# Mutating a nanobody against ATP synthase subunit delta

The target is bacterial ATP synthase subunit delta, which helps connect the enzyme's catalytic head to its peripheral stalk. The site is mostly helical, combining an acidic stretch, a partly hydrophobic patch and a neighbouring strand.

Target sequence: MHTTKAARRYATALLELAKERDELEEILEDIKLVQNTLKDSKELVTFLRSPVIKFDDKAAVLEKLFFDKFQEPTRLFVKLVARKDRINLLDQITDAFIQLYKKHVGIITVDVFVAEEISDEQRQLLHQKLEDKTQKKVELNVTVDASLKGGMAVRIDDTVIDGTVKHQLAKLEESLLSTVVE

Starting nanobody: QVQLQESGGGLVQPGGSLRLSCAASGRTKMAPVAGWFRQAPGKGREFVASIRWRYGSTDYTDSVKGRFTISRDNAKNTMYLQMNNLKPEDTATYYCARRRPFAEGNYPTDYEHWGQGTQVTVSS

Folding the sequences together gives this model.
Amino acid sequence: MHTTKAARRYATALLELAKERDELEEILEDIKLVQNTLKDSKELVTFLRSPVIKFDDKAAVLEKLFFDKFQEPTRLFVKLVARKDRINLLDQITDAFIQLYKKHVGIITVDVFVAEEISDEQRQLLHQKLEDKTQKKVELNVTVDASLKGGMAVRIDDTVIDGTVKHQLAKLEESLLSTVVE
Amino acid sequence: QVQLQESGGGLVQPGGSLRLSCAASGRTKMAPVAGWFRQAPGKGREFVASIRWRYGSTDYTDSVKGRFTISRDNAKNTMYLQMNNLKPEDTATYYCARRRPFAEGNYPTDYEHWGQGTQVTVSS
Repeated sequence: MHTTKAARRYATALLELAKERDELEEILEDIKLVQNTLKDSKELVTFLRSPVIKFDDKAAVLEKLFFDKFQEPTRLFVKLVARKDRINLLDQITDAFIQLYKKHVGIITVDVFVAEEISDEQRQLLHQKLEDKTQKKVELNVTVDASLKGGMAVRIDDTVIDGTVKHQLAKLEESLLSTVVE
Repeated sequence: QVQLQESGGGLVQPGGSLRLSCAASGRTKMAPVAGWFRQAPGKGREFVASIRWRYGSTDYTDSVKGRFTISRDNAKNTMYLQMNNLKPEDTATYYCARRRPFAEGNYPTDYEHWGQGTQVTVSS
């Protein structure tokens, strides 16, 4: 996850605009749509990064893909980025916006790696325990990694976590590892 | 801070109909997804239906498909659940909630801002 200072400046501007218009969640939905679309299409990313394609053509493609799905502030923002010839940063801008949003609302990301799939009920209990222990909103990602040989590993995004919260999560990881191995 | 308020529950005979409402107060947002859950005595909350606020696309649990219809009125910031052909198994407290911004599922932990619930009782 690498973002330039320029990408972070555009993302900050969009976050502030979203806050002013009381449209944070709506604009987040627009940005998630863009991020997912870029992740699914290397061709689109290559197109947007091309130095020989004019910003008007890049903007026209983005308009065709997203315009009817976007809130107005998002449309105006994309046009601004295009006018400044910064569409090549669009993937970095979307990543930066999501990171700034999570920091703003106090969401932490917890990645849990398990040797075998856990049930939906186990996932739900894990999520609740993580929120109880951290007193934060938790985005829980569970991934199966058979190389763990029956163990569990927990990785915590600490962009918004102090040391006390990190310590509590390490103790929870120890407890979860004991449960999963047995 | 965010408050959702359910209404429209009651006692009804099997085969009957009820329409539940969920109104959001203040600056509460229903985006990105709003949903209905239900909880029978001694059971956990179970997903019933959801609606994507911007586009209106819907999702239903299998046991209510064809009988229940979720809808929304964007201008009134209100969600509805039309329940037709009610069965005794539909007896529960019904709750509305908003899905968390990064949640992708329909588990109770994926939702927040729960209302107080409204009782639906289906008995002969």

All structures and outcomes here are computed predictions, untested by experiment. Numbering runs sequentially along each chain, not by an antibody scheme. Each step mutates the current lead, meaning the best nanobody so far.

## Step 1: R54W

Q: R54 in CDR2 forms a salt bridge with target D30, hydrogen-bonds to the backbones of E26 and K69, and touches Q71. What does tryptophan do here?

A: The variant is expected to be a far weaker binder, and is dropped. It has no reliable pose, but losing a positive charge beside an acidic surface is a likely cause.

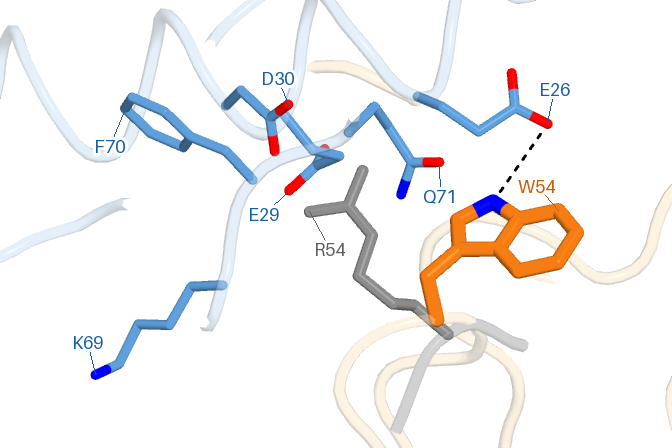
R54W near target E26, D30 and K69, with the old side chain gray, the new one orange and target residues blue. Only one of the repeated predictions is pictured each time, with dashes for its possible hydrogen bonds; the description keeps to bonds found in a majority of the models.

## Step 2: P101N

Q: P101 in CDR3 rests against target L28 and Y101, and its backbone hydrogen-bonds to target K32. How does asparagine compare?

A: A weaker binder is expected, so proline stays. The new placement is uncertain; asparagine may loosen the loop and suit the hydrophobic neighbours less well.

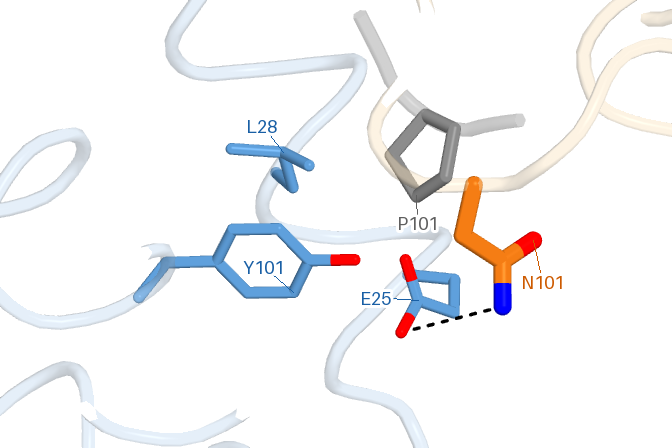
P101N near target E25, L28 and Y101.

## Step 3: E112D

Q: E112 in CDR3 makes a salt bridge with target K137. What happens with aspartate?

A: This is expected to be a weaker binder and is set aside. No dependable pose emerges. The charge is unchanged, so the shorter reach may be responsible.

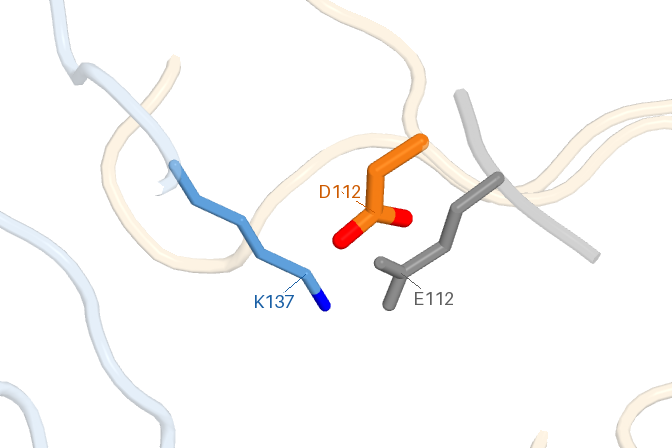
E112D near target K137.

## Step 4: F102Y

Q: F102 in CDR3 nestles among target L28, K32, I98, Y101, K102, I107 and E139. What does adding a hydroxyl do?

A: Predicted binding is about the same, and phenylalanine is retained. Tyrosine touches target Y101, I107 and E139, with a backbone hydrogen bond to K32. Other contacts shift too, so gains and losses may cancel.

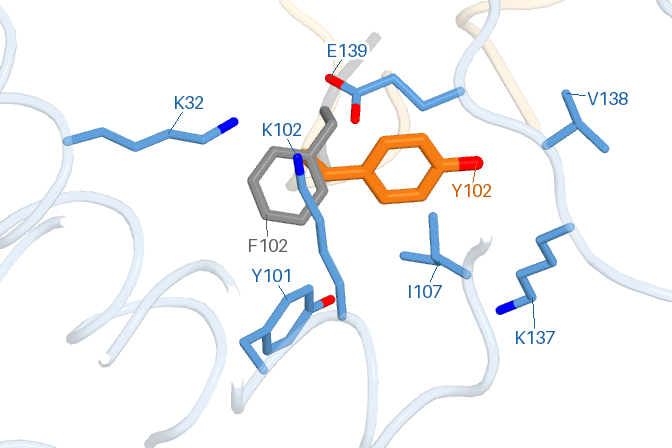
F102Y among target K32, Y101, I107 and E139.

## Step 5: R100H/Y107M

Q: In CDR3, R100 forms a salt bridge with target E131, while Y107 touches and hydrogen-bonds to target D120. How do histidine and methionine fare?

A: The pair is expected to give a weaker binder and is discarded. With no trustworthy pose, neither mutation can be singled out, though both could remove polar links to acidic residues.

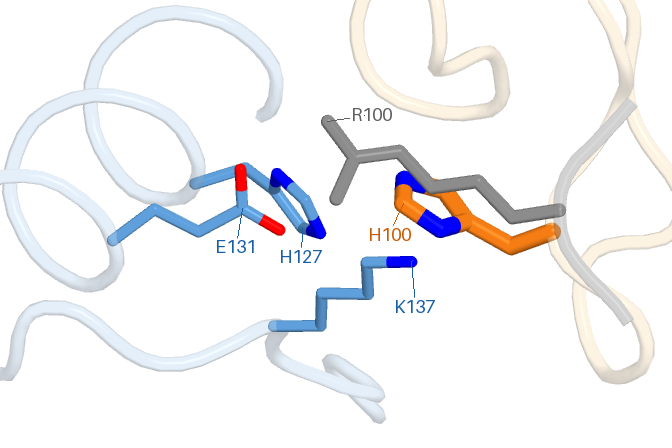
R100H near target H127, E131 and K137.

## Step 6: W53Y/T109S

Q: W53 in CDR2 has no steady target contact, and T109 in CDR3 lies against target Q124 and H127. What if both become smaller?

A: The result is expected to be a stronger binder and becomes the current lead. Y53 meets target E26, while S109 touches target Q124 and hydrogen-bonds to D120. Elsewhere, binder P32 gains contact with target E25, and binder R54 loses its bond to the E26 backbone. Smaller side chains may let the loops settle better, but this step cannot divide the credit.

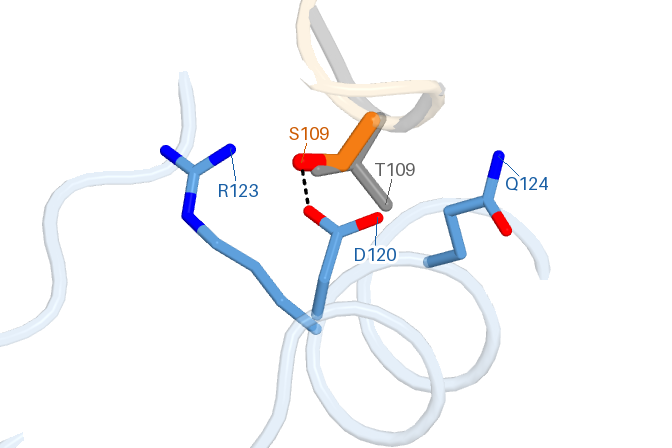
T109S near target D120, R123 and Q124, with the old binder laid onto the new pose.

## Step 7: R100Y/Y107V

Q: Binder R100 now touches target H127 besides pairing with E131, and binder Y107 leans on target D120. What follows from tyrosine and valine?

A: Binding is predicted to weaken, so neither is kept. Y100 hydrogen-bonds to target E131 and touches K137, while V107 makes no lasting contact. Losing the charge pair, the aromatic contact or both could explain it.

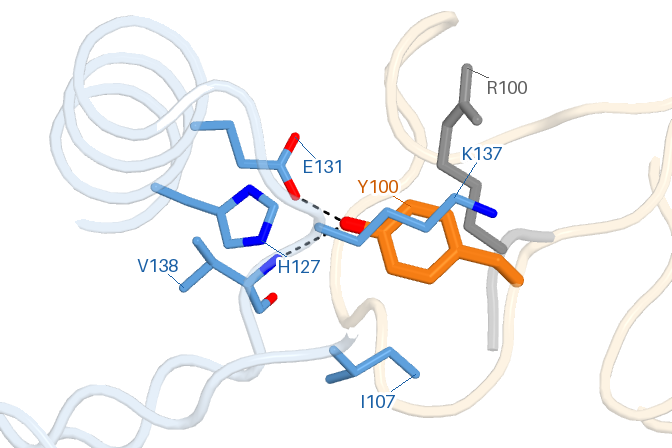
R100Y near target H127, E131 and K137, with the old binder laid onto the new pose.

## Step 8: Y55M/R100A

Q: Y55 in CDR2 sits against target K69, and binder R100 engages target H127 and E131. What do methionine and alanine change?

A: A weaker binder is expected, and the current lead stands. M55 still reaches target K69, but A100 has no steady partner, and binder P32 leaves target E25. The missing salt bridge is a plausible cause, though it is not isolated.

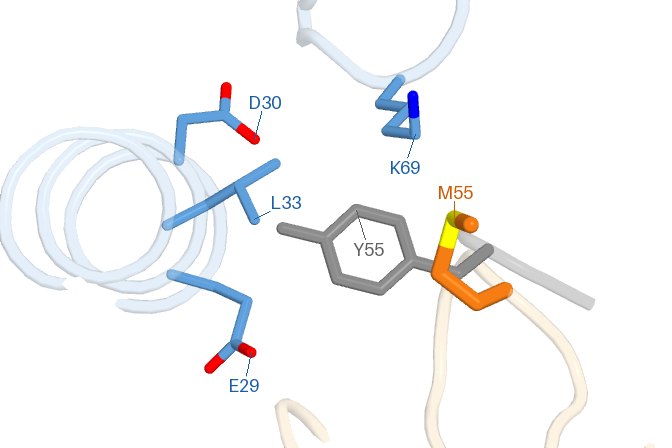
Y55M near target E29, D30, L33 and K69.

## Step 9: R100M/P108K

Q: In CDR3, R100 contacts target H127 and E131, while P108 only grazes target D120 and Q124. How do methionine and lysine compare?

A: This variant is expected to be a weaker binder and is dropped. M100 holds no steady contact, K108 merely brushes target Q124, and binder F102 loses target K32. Length without charge may be insufficient at position 100, although the lysine could also contribute.

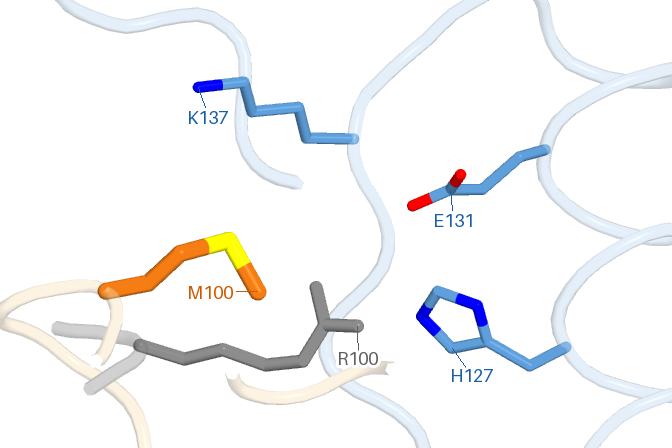
R100M near target H127, E131 and K137.

## Step 10: R100K

Q: Binder R100 lies against target H127 and pairs with E131. What happens with lysine, which is also positive?

A: Predicted binding is weaker, so arginine stays. K100 keeps the salt bridge but loses the contact with target H127. This single mutation suggests that arginine's reach and flat guanidinium group matter alongside its charge.

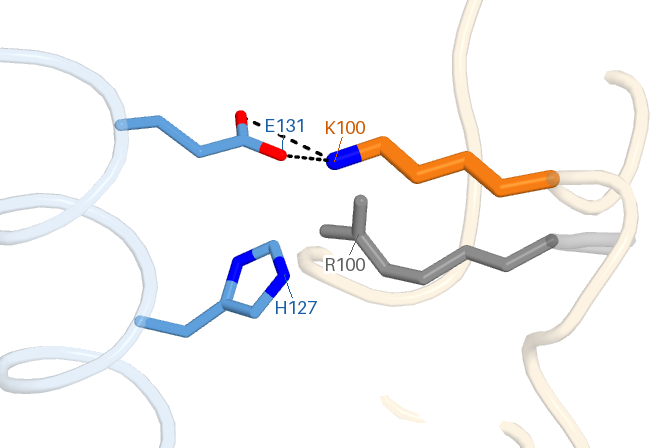
R100K near target H127 and E131.

## Step 11: P32R

Q: P32 in CDR1 rests on target E25 and E29. What does arginine do beside these acids?

A: It is expected to make a much weaker binder and is rejected. Binder R32 forms a salt bridge with target E29 but approaches the positive target K32. Binder R98 loses a salt bridge to target E25, while binder K29 gains one to target D22. Repulsion, bulk or lost proline rigidity may outweigh the new pairings.

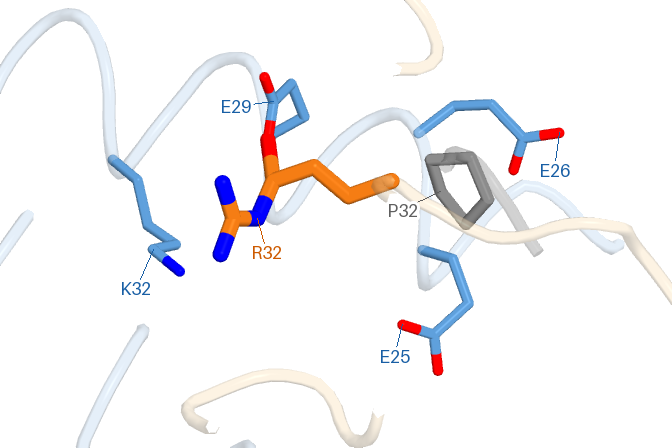
P32R near target E25, E26, E29 and K32.

## Step 12: Y55H/P101F

Q: Binder Y55 touches target K69, and the backbone of binder P101 hydrogen-bonds to target K32. How do histidine and phenylalanine fare?

A: Expected binding falls sharply, and both are discarded. No reliable pose shows why. Step 2 makes the loss of proline a suspect, but Y55H may share the blame.

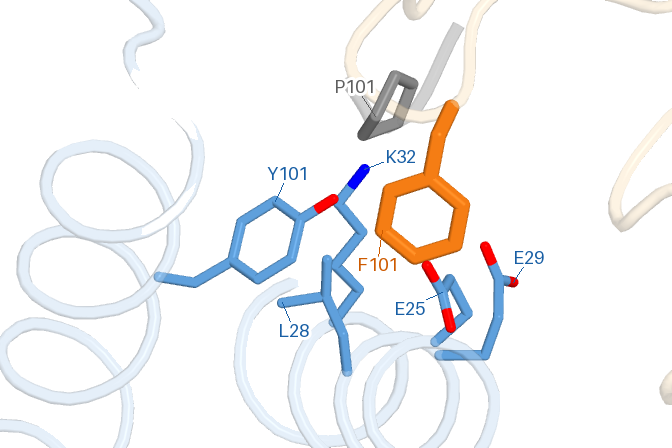
P101F near target L28, K32 and Y101.

## Step 13: K29H/R100V

Q: K29 in CDR1 touches target D22, hydrogen-bonds to its backbone and pairs with E26. Binder R100 contacts target H127 and E131. What comes of histidine and valine?

A: A far weaker binder is expected, leaving the current lead in place. The complex cannot be modelled with confidence, but removing positive charges from separate acidic patches is probably costly.

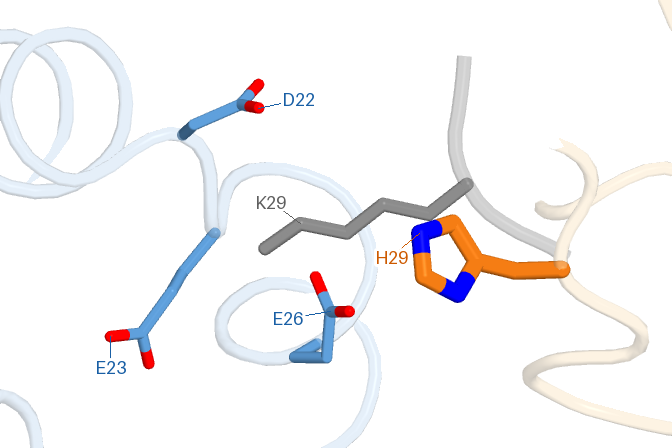
K29H near target D22, E23 and E26.

## Step 14: P32K/S109T

Q: Binder P32 touches target E25 and E29, while binder S109 hydrogen-bonds to target D120 and touches Q124. What do lysine and a return to threonine bring?

A: The design is expected to be a much weaker binder and is set aside. Its pose is uncertain. Lysine may share arginine's difficulty at position 32, though threonine could add to the loss.

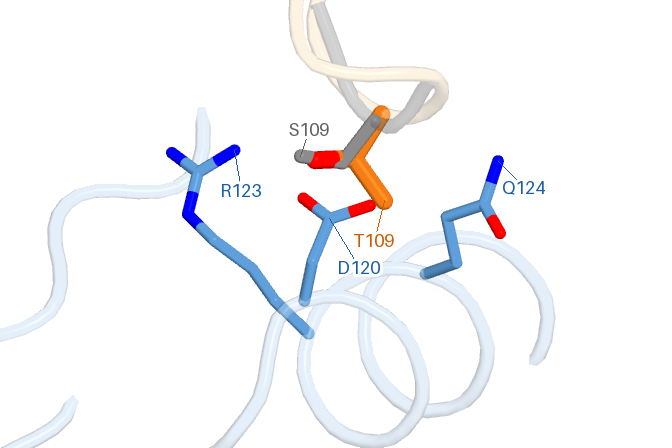
S109T near target D120, R123 and Q124, with the variant laid onto the earlier design's pose.

## Step 15: S109T

Q: Binder S109 contacts target D120 and Q124. What does threonine do on its own?

A: Binding is predicted to be weaker, so serine remains. T109 lies against target Q124 and H127 without the D120 hydrogen bond, perhaps because its extra methyl repositions the loop. This supports a role for serine in step 6, and suggests P32K deepened the loss in step 14.

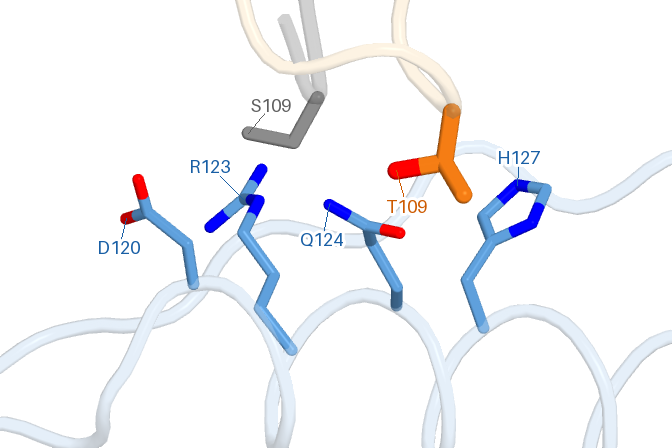
S109T near target D120, R123, Q124 and H127.

## Step 16: A31V/P108A

Q: A31 in CDR1 just brushes target E25, and P108 in CDR3 skims target D120 and Q124. How do valine and alanine compare?

A: A stronger binder is expected, and both mutations join the current lead. V31 sits against target E25, while A108 remains marginal. Binder K29 adds contact with target E26, and binder P32 leaves target E25. Valine may fill space against the helix, or alanine may relax CDR3; their effects are not separated.

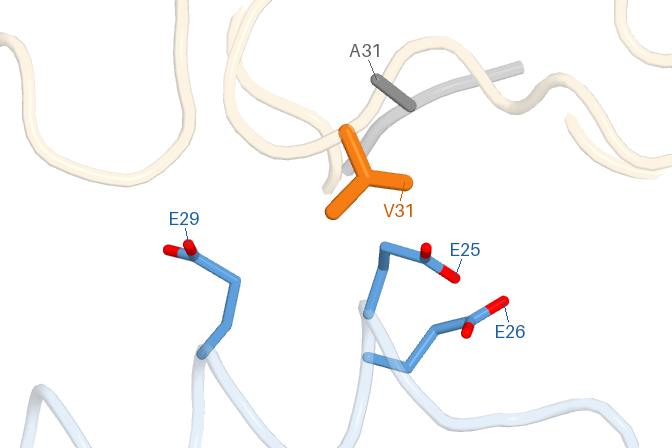
A31V near target E25, E26 and E29.

## Step 17: D110G

Q: D110 in CDR3 makes only glancing contact with target R123. What if its side chain is removed?

A: Expected binding is essentially unchanged, and aspartate stays. G110 has no steady target contact, suggesting that this side chain contributes little in the current lead.

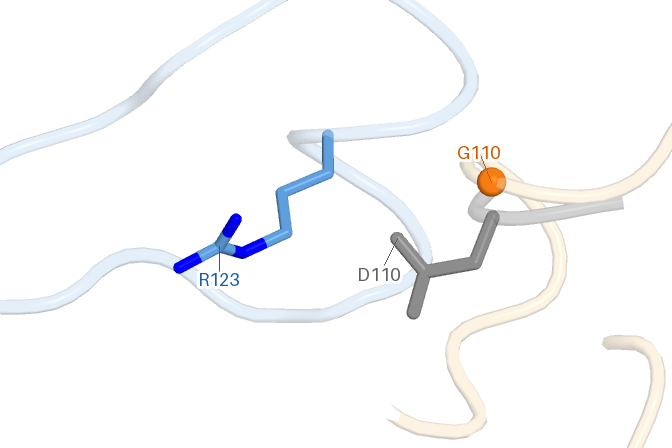
D110G near target R123.

## Step 18: V33A

Q: V33 in CDR1 makes no steady contact with the target. What does trimming it to alanine do?

A: The variant is expected to be a stronger binder and becomes the current lead. A33 also lacks a steady partner. Binder R54 gains a hydrogen bond to the backbone of target E29, while binder R52 loses its salt bridge to that residue. These contacts do not clearly explain the gain, which may be indirect.

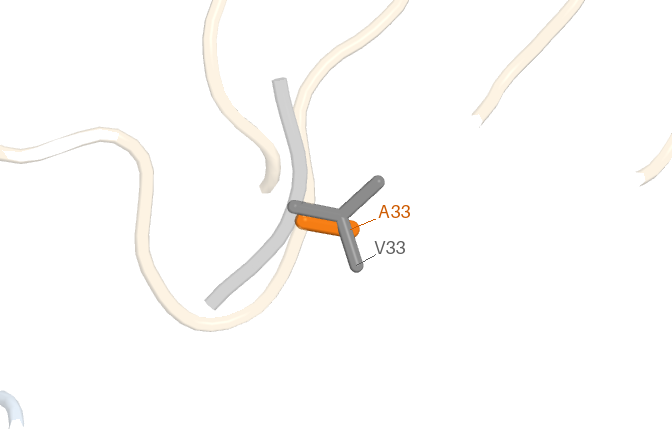
V33A, with no target residue close enough to be drawn.

## The resulting design

The best design overall carries A31V/V33A/W53Y/P108A/T109S. It is expected to be a far stronger binder than the starting nanobody, and its interface is modelled with confidence.

Final sequence: QVQLQESGGGLVQPGGSLRLSCAASGRTKMVPAAGWFRQAPGKGREFVASIRYRYGSTDYTDSVKGRFTISRDNAKNTMYLQMNNLKPEDTATYYCARRRPFAEGNYASDYEHWGQGTQVTVSS

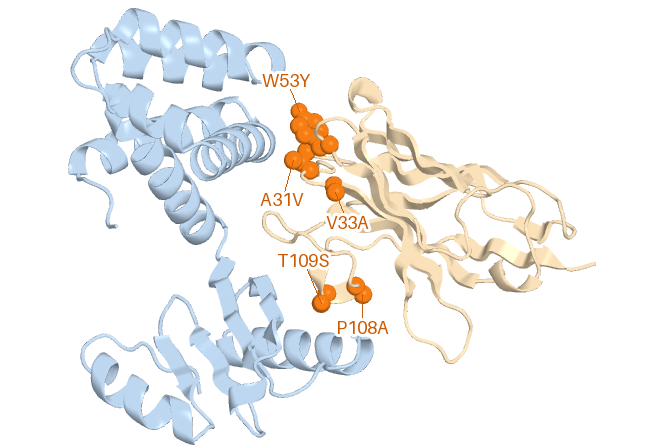
The final complex, with the target pale blue, the binder pale orange and side chains that differ from the start as orange spheres.

## What this target wants

The predictions favor positive side chains at particular acidic spots: binder K29 at target E26, R54 at target D30 and R100 at target E131. Single mutations support both arginines, and even lysine falls short at position 100.

At the hydrophobic patch around target Y101 and I107, they favor binder P101 followed by an aromatic ring, either phenylalanine or tyrosine. Further along CDR3, serine is preferred to threonine at 109, and glutamate to aspartate at 112. In CDR1, alanine is preferred to valine at 33. Binder V31 and Y53 lie against the acidic helix, though they, like A108, are supported only as parts of pairs.

The predictions argue against removing the charged anchors, replacing binder P101, or putting a long positive side chain at binder position 32, where the target's own K32 lies close to its acids.